An aspartate on a helix, close to a phenylalanine and a group of leucines, marks this site on an AAA domain-containing protein from Gammaproteobacteria. The binder is a nanobody, numbered sequentially along its chain, as is the target. All structures are computed, and every reported effect rests on a prediction of the interface rather than a measurement.

Target: MRVWAVANQKGGVGKTTSSIALAGLLAEAGKRVVVVDLDPHGSMTSYFGYDPDSLEHSSYDLFLHKGNVPQDLPGQLLLGTSHERISLLPSSTALATLERQSPGQSGLGLVIAKSLAQLWQDFDYAVIDSPRCSGC

Starting nanobody: EVQLVESGGGLVQPGGSLRLSCVGSGRTLRRYDMGWYRQAPGQEPEFLARIAVSGRTNYADSVKGRFTISRDLAKSTVYLQMDYLKPEDTAVYYCNAYNRYSGSEAWGQGTQVTVSS

The predicted pose of the binder on its target:
């Protein structure tokens, strides 16, 4: 599995639109894609028809285990989409509290890497919609 | 609780094709691994095909190349396309839904498929 994170520093088209477009191009090429929404605004999650305010289980759950991702949890959090080859690890607004709940936490990228390692047999690509960096 | 209803069974000649449908209640299939099983009289139930939430498919060796599982999540429907049917394929066919998060499982009531000349 190859992992792509779209970094869009200065607006314009926006990182979520680019992430969705990239996932669509990969899916049209016959690839299985997991899209990972880590933005508390949940724009990618909303694009696929889910409400990030009402989901009981989301990508937020991956961060609740002190850096240890429980076996099968990433697979349990997946949602199907109307795009045959695209699956979603959805956001929730609870992600906004993540740094407050874990002050000084390092290895947030490690949590995502461990999570994607559990999904390697199911997907060819992961496309990550990261939170917008405040002060970047 | 997801509820499943199978349809599309019937009588078909050997070498023919049939498409089964499984409709789930509401938008519930988006978190479920979906599968098809069959049971002939006096036989143990047999796994046929599964489609995970990711869309990854798995098939039993006995049907690989003849049966295709697919889904339309917008319609909450899972399909089993059955080609090159044989008399040995005669059975009741069941749809299954499995929620990996909760461990809960649901079954349809089944649809009869008969392959006979």
């Amino acid at each position: 599995m190859r992992v792509w994170a779209v970094a869009n520093q200065k607006g314009g088209v926006g990182k979520t639109t680019s992430s969705i477009a990239l996932a669509g191009l990969l899916a049209e090429a016959g690839k299985r894609v997991v899209v990972v929404d880590l933005d508390p605004h949940g724009s990618m999650t909303s694009y696929f028809g889910y409400d990030p305010d009402s989901l009981e289980h989301s990508s937020y759950d991956l961060f609740l285990h002190k850096g240890n991702v429980p076996q099968d949890l990433p697979g349990q959090l997946l949602l199907g989409t109307s795009h045959e080859r695209i699956s979603l690890l959805p956001s929730s607004t609870a992600l906004a509290t993540l740094e407050r709940q874990s002050p000084g936490q390092s290895g947030l990228g490690l949590v995502i890497a461990k999570s994607l390692a559990q999904l390697w047999q199911d997907f060819d690509y992961a496309v990550i919609d990261s939170p917008r960096c405040s002060g970047c | 609780e997801v509820q499943l209803v199978e349809s599309g069974g019937g009588l078909v000649q050997p070498g023919g094709s049939l498409r089964l449908s499984c409709v789930g209640s509401g938008r519930t299939l988006r978190r479920y691994d979906m599968g098809w099983y069959r049971q002939a009289p006096g036989q143990e139930p047999e796994f046929l095909a599964r489609i995970a939430v990711s869309g990854r498919t798995n098939y039993a060796d006995s049907v690989k190349g003849r049966f295709t599982i697919s889904r339309d999540l917008a319609k909450s429907t899972v399909y089993l396309q059955m080609d090159y049917l044989k008399p040995e394929d005669t059975a009741v066919y069941y749809c299954n839904a499995y929620n990996r998060y909760s461990g809960s499982e649901a079954w349809g009531q089944g649809t009869q498929v008969t392959v006979s000349s």

Each candidate mutates the working design, the best so far, and is compared with it.

## Asn99Arg and Tyr101Ile

In the binder's CDR3, Asn99 has no steady contact, while Tyr101 hydrogen-bonds to target His57 and packs against His57, Gln76 and Leu77. With Asn99Arg and Tyr101Ile, the predicted interaction is strengthened, and both are carried forward. Ile101 rests on His57 and Gln76, Arg99 finds no steady partner, and binder Arg27 gains a hydrogen bond to the target's Gly49 backbone. This candidate alone cannot apportion the credit.

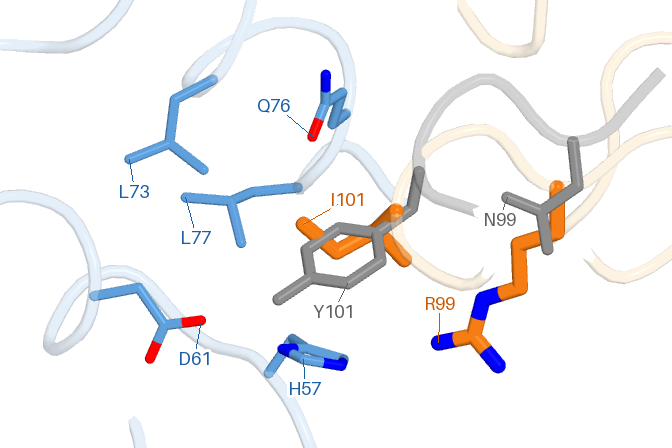
Tyr101Ile and Asn99Arg near target His57, Gln76 and Leu77, with old side chains gray, new ones orange and target residues blue. These views use one predicted model apiece and draw its polar contacts as dashes; a bond that most other predictions lack is treated as absent in the text.

## Arg56Ser

Arg56 in CDR2 hydrogen-bonds to target Gln121 and forms a salt bridge with Asp122. The model estimates that Arg56Ser greatly diminishes binding. No reliable pose emerges, plausibly because serine has neither the reach nor the charge to pair with the aspartate.

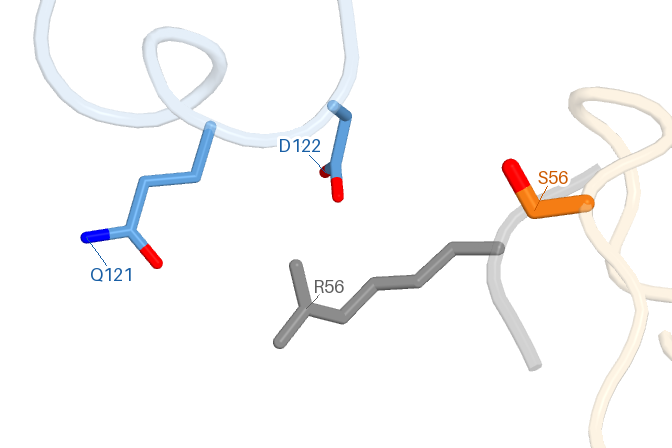
Arg56Ser beside target Gln121 and Asp122.

## Ile101Val

Ile101 packs against target His57 and Gln76. The Ile101Val variant is expected to lose much of its affinity. Valine touches the same residues, although framework Leu73 loses a backbone hydrogen bond to target Glu84. The shorter side chain may fit less snugly, but the contacts hardly explain so large a loss.

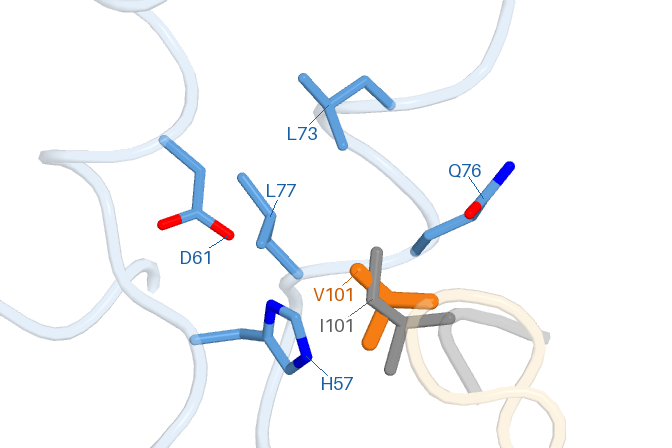
Ile101Val near target His57, Gln76 and Leu77.

## Arg100Thr

Arg100 in CDR3 forms a salt bridge with target Asp72, hydrogen-bonds to the Gly75 backbone and lies against Gln76. The Arg100Thr variant is predicted to associate less readily than the working design. Threonine keeps only the Gln76 packing, so the missing polar contacts are the likely cost.

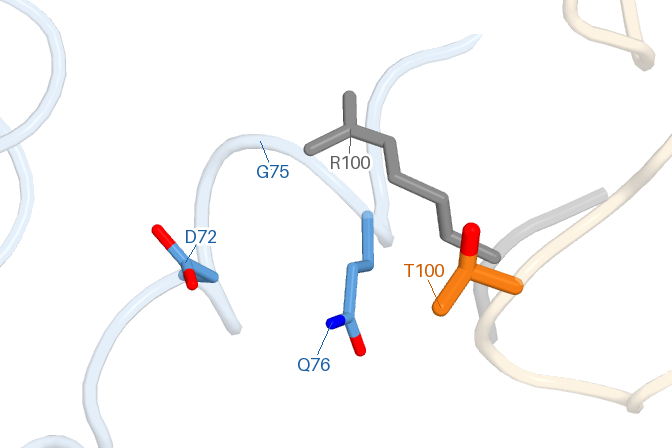
Arg100Thr with target Asp72, Gly75 and Gln76.

## Ile101Tyr

Ile101Tyr restores the original residue against target His57 and Gln76 while retaining Arg99. In the prediction, this mutant looks like a large step backward, with no dependable placement on the target. At least alongside Arg99, isoleucine appears to suit this surface better than an aromatic ring.

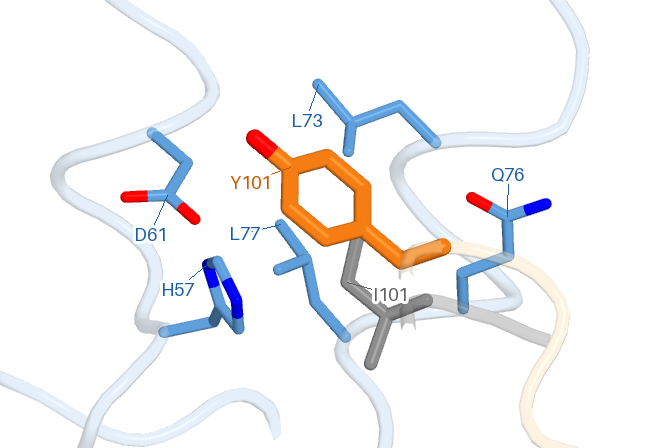
Ile101Tyr near target His57, Gln76 and Leu77.

## Arg56Tyr

Arg56Tyr replaces the CDR2 arginine that engages target Gln121 and Asp122. The modelled interaction is greatly weakened, and the complex becomes uncertain. Since both a small and a large neutral residue fare badly, positive charge probably matters here.

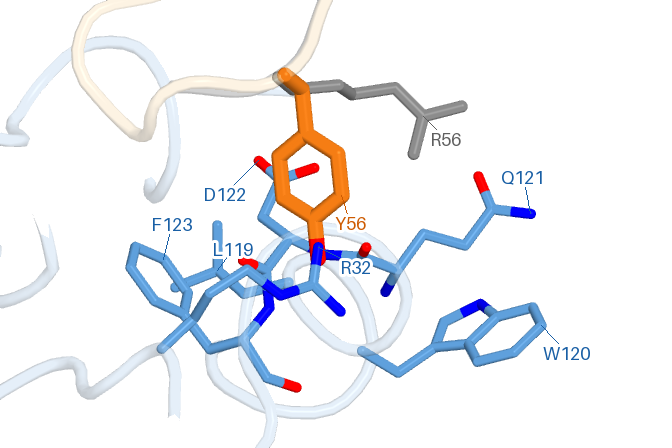
Arg56Tyr laid onto the earlier design's pose, near target Gln121, Asp122 and Phe123.

## Arg99Val and Ile101Pro

Arg99 has no steady partner, and Ile101 lies on target His57 and Gln76. The model estimates that Arg99Val with Ile101Pro sharply reduces binding. It cannot place the nanobody with confidence. Proline may distort CDR3 by constraining its backbone, but the two effects cannot be separated.

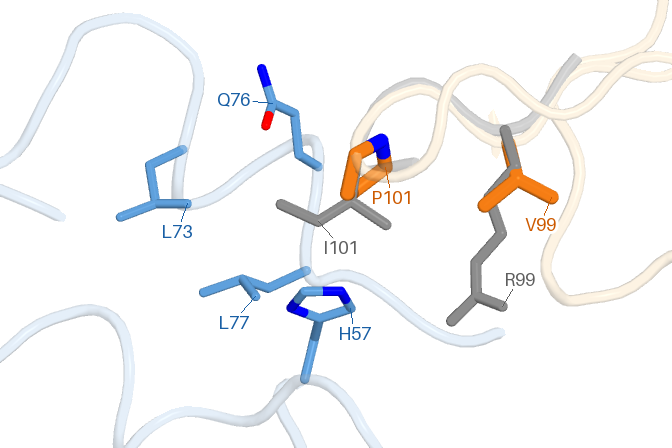
Ile101Pro and Arg99Val laid onto the earlier design's pose, near target His57, Gln76 and Leu77.

## Ala52Arg

Ala52 in CDR2 makes no lasting contact with the target. The Ala52Arg variant is expected to gain affinity and becomes the working design. Arg52 has no steady contact either, so the contacts leave the gain unexplained, although attraction to the site's acidic residues is possible.

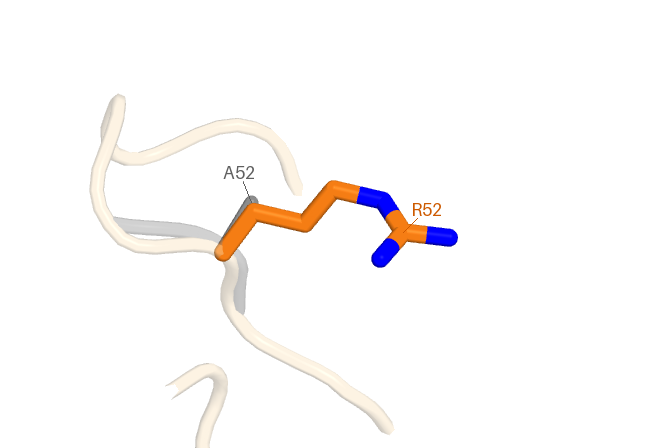
Ala52Arg, with no target residue close enough to be drawn.

## Arg31Tyr and Ile101Tyr

Arg31 in CDR1 packs against target Tyr50, and Ile101 now touches Leu77 as well as His57 and Gln76. With Arg31Tyr and Ile101Tyr, the nanobody is predicted to associate far less readily. No convincing pose is found. Ile101Tyr is already damaging alone, so little can be inferred about position 31.

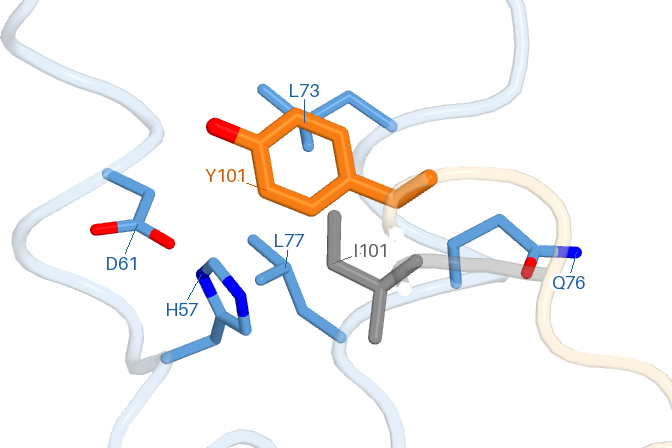
Ile101Tyr near target His57, Gln76 and Leu77.

## Ser102Glu

Ser102 in CDR3 has no steady target contact. The Ser102Glu mutant looks like an improvement in predicted binding and is carried forward. Its only new feature is proximity to target Glu56, a like charge that would ordinarily repel it, so the contacts do not account for the result.

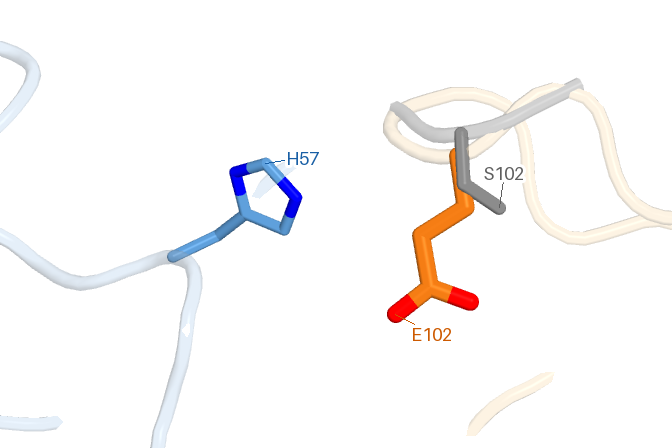
Ser102Glu near target His57.

## Ser54Leu

Ser54 in CDR2 hydrogen-bonds to target Asp122 and packs against Asp122 and Phe123. In the Ser54Leu variant, the computed interaction is much weaker, and no trustworthy pose remains. A branched, wholly nonpolar side chain may fit poorly beside the aspartate, though this remains conjecture.

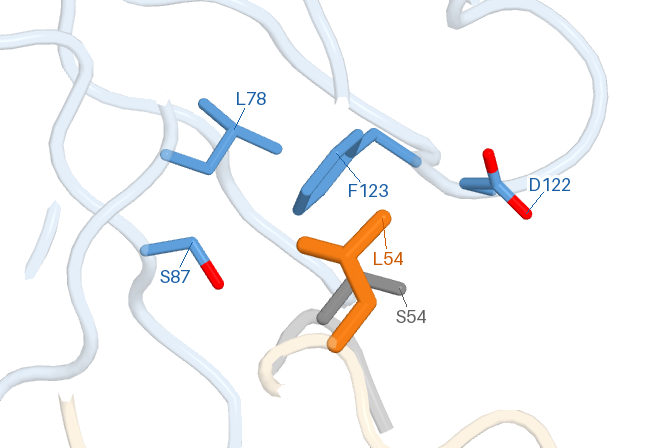
Ser54Leu among target Leu78, Ser87, Asp122 and Phe123.

## Arg27Ile and Arg30His

In CDR1, Arg27 hydrogen-bonds to the target's Gly49 backbone. Arg30 bonds to Tyr50 and the backbones of Phe48 and Gly80, and packs against Tyr50, Gly80 and Thr81. The model estimates that Arg27Ile with Arg30His greatly diminishes binding. Ile27 rests on Tyr50, while His30 keeps the packing on Gly80 and Thr81 and a backbone-to-backbone bond with Gly80. Losing the arginines' side-chain hydrogen bonds probably hurts, though neither mutation is tested alone.

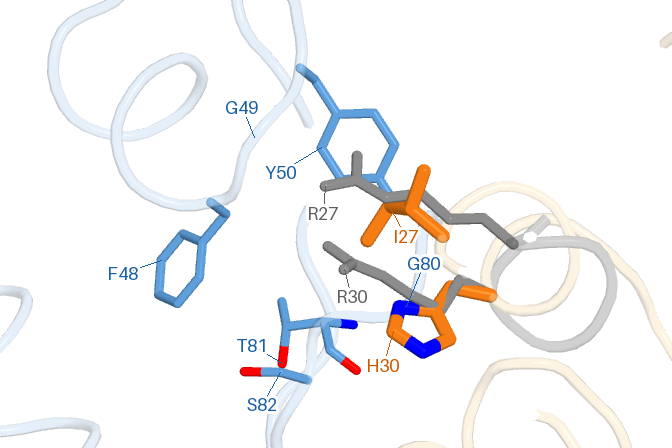
Arg27Ile and Arg30His near target Phe48, Gly49, Tyr50, Gly80 and Thr81.

## Arg99Asn and Ile101Tyr

Arg99 only grazes target Gln76, Leu78 and Leu79, while Ile101 packs against His57, Gln76 and Leu77. Restoring both original residues through Arg99Asn and Ile101Tyr is expected to cost much of the affinity. The binding geometry is left uncertain. The tyrosine could suffice to explain this, leaving the contribution of Arg99 unresolved.

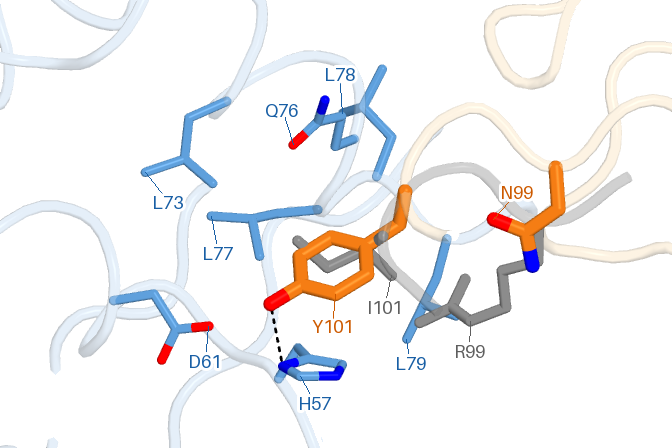
Arg99Asn and Ile101Tyr near target His57, Gln76, Leu77, Leu78 and Leu79.

## Arg100Asn

Arg100 still pairs with target Asp72 and contacts Gly75 and Gln76. The Arg100Asn variant is predicted to associate far less readily than the working design. Like threonine, asparagine retains only the Gln76 packing. A new hydrogen bond from binder Arg99 to the target's Leu78 backbone apparently cannot make up for leaving Asp72 unpaired.

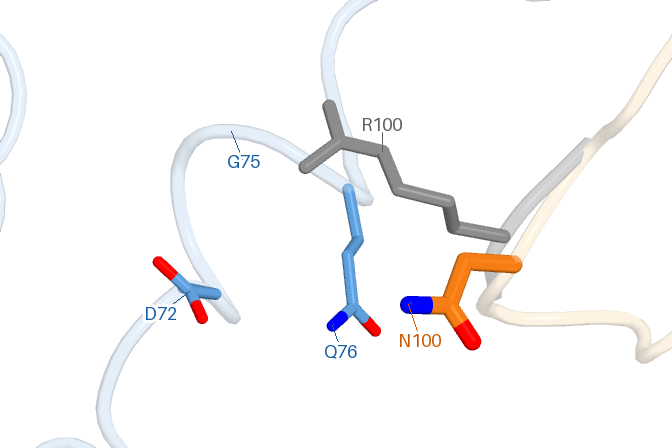
Arg100Asn with target Asp72, Gly75 and Gln76.

## Val53Pro

Val53 in CDR2 packs against target Leu78 and Leu79. By the prediction, Val53Pro is a large step backward. Proline touches only Leu79, and neighbouring binder Ser54 loses its contacts with Asp122 and Phe123, suggesting that the rigid ring displaces the loop.

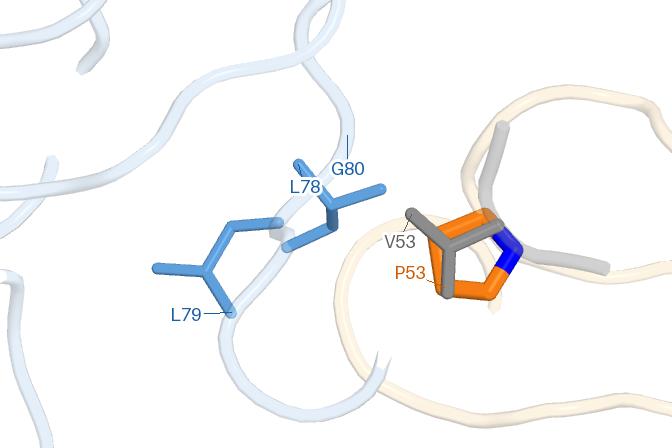
Val53Pro against target Leu78, Leu79 and Gly80.

## Ser54Tyr

Ser54Tyr replaces the serine that hydrogen-bonds to target Asp122 and touches Phe123. The predicted interaction is strengthened, and the mutation is kept. Tyr54 gives up the hydrogen bond but packs against Gly75, Leu78, Leu119, Asp122 and Phe123. Its flat ring probably fits this largely hydrophobic patch in a way that leucine cannot. Binder Arg52 also takes over the salt bridge to target Asp72 from Arg100, and binder Arg99 and Ile101 gain hydrogen bonds to the target's Gln76 and His57, respectively.

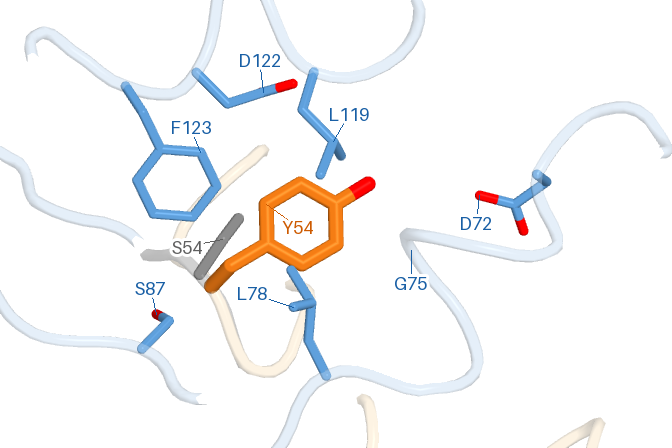
Ser54Tyr among target Gly75, Leu78, Leu119, Asp122 and Phe123.

## What the target asks of a binder

The best design carries Ala52Arg, Ser54Tyr, Asn99Arg, Tyr101Ile and Ser102Glu. Its interface is modelled with confidence, and its predicted binding is far better than that of the starting nanobody.

Final nanobody: EVQLVESGGGLVQPGGSLRLSCVGSGRTLRRYDMGWYRQAPGQEPEFLARIRVYGRTNYADSVKGRFTISRDLAKSTVYLQMDYLKPEDTAVYYCNAYRRIEGSEAWGQGTQVTVSS

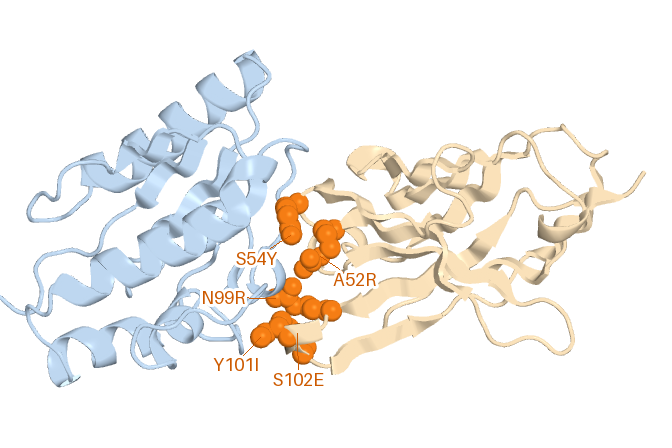
The final complex, with the target pale blue, the binder pale orange and side chains that differ from the start as orange spheres.

The predictions favor long, positively charged partners for the target's two aspartates: Arg56 for Asp122, and Arg100 or, in the final design, Arg52 for Asp72. They also favor the CDR1 pair Arg27 and Arg30 along the target loops bearing Gly49, Tyr50 and Gly80.

Packing appears to depend closely on shape. The preferred binder residues are valine at 53 against target Leu79, tyrosine at 54 against Leu78, Leu119 and Phe123, and isoleucine at 101 against His57, Gln76 and Leu77. Binder Arg99 ends up bonded to the target backbone, though its benefit is never isolated, and Glu102 is favored without an evident reason.

The predictions argue against neutral replacements at binder positions 56 and 100, removing Arg27 and Arg30 together, proline at 53, leucine at 54, and valine or tyrosine at 101.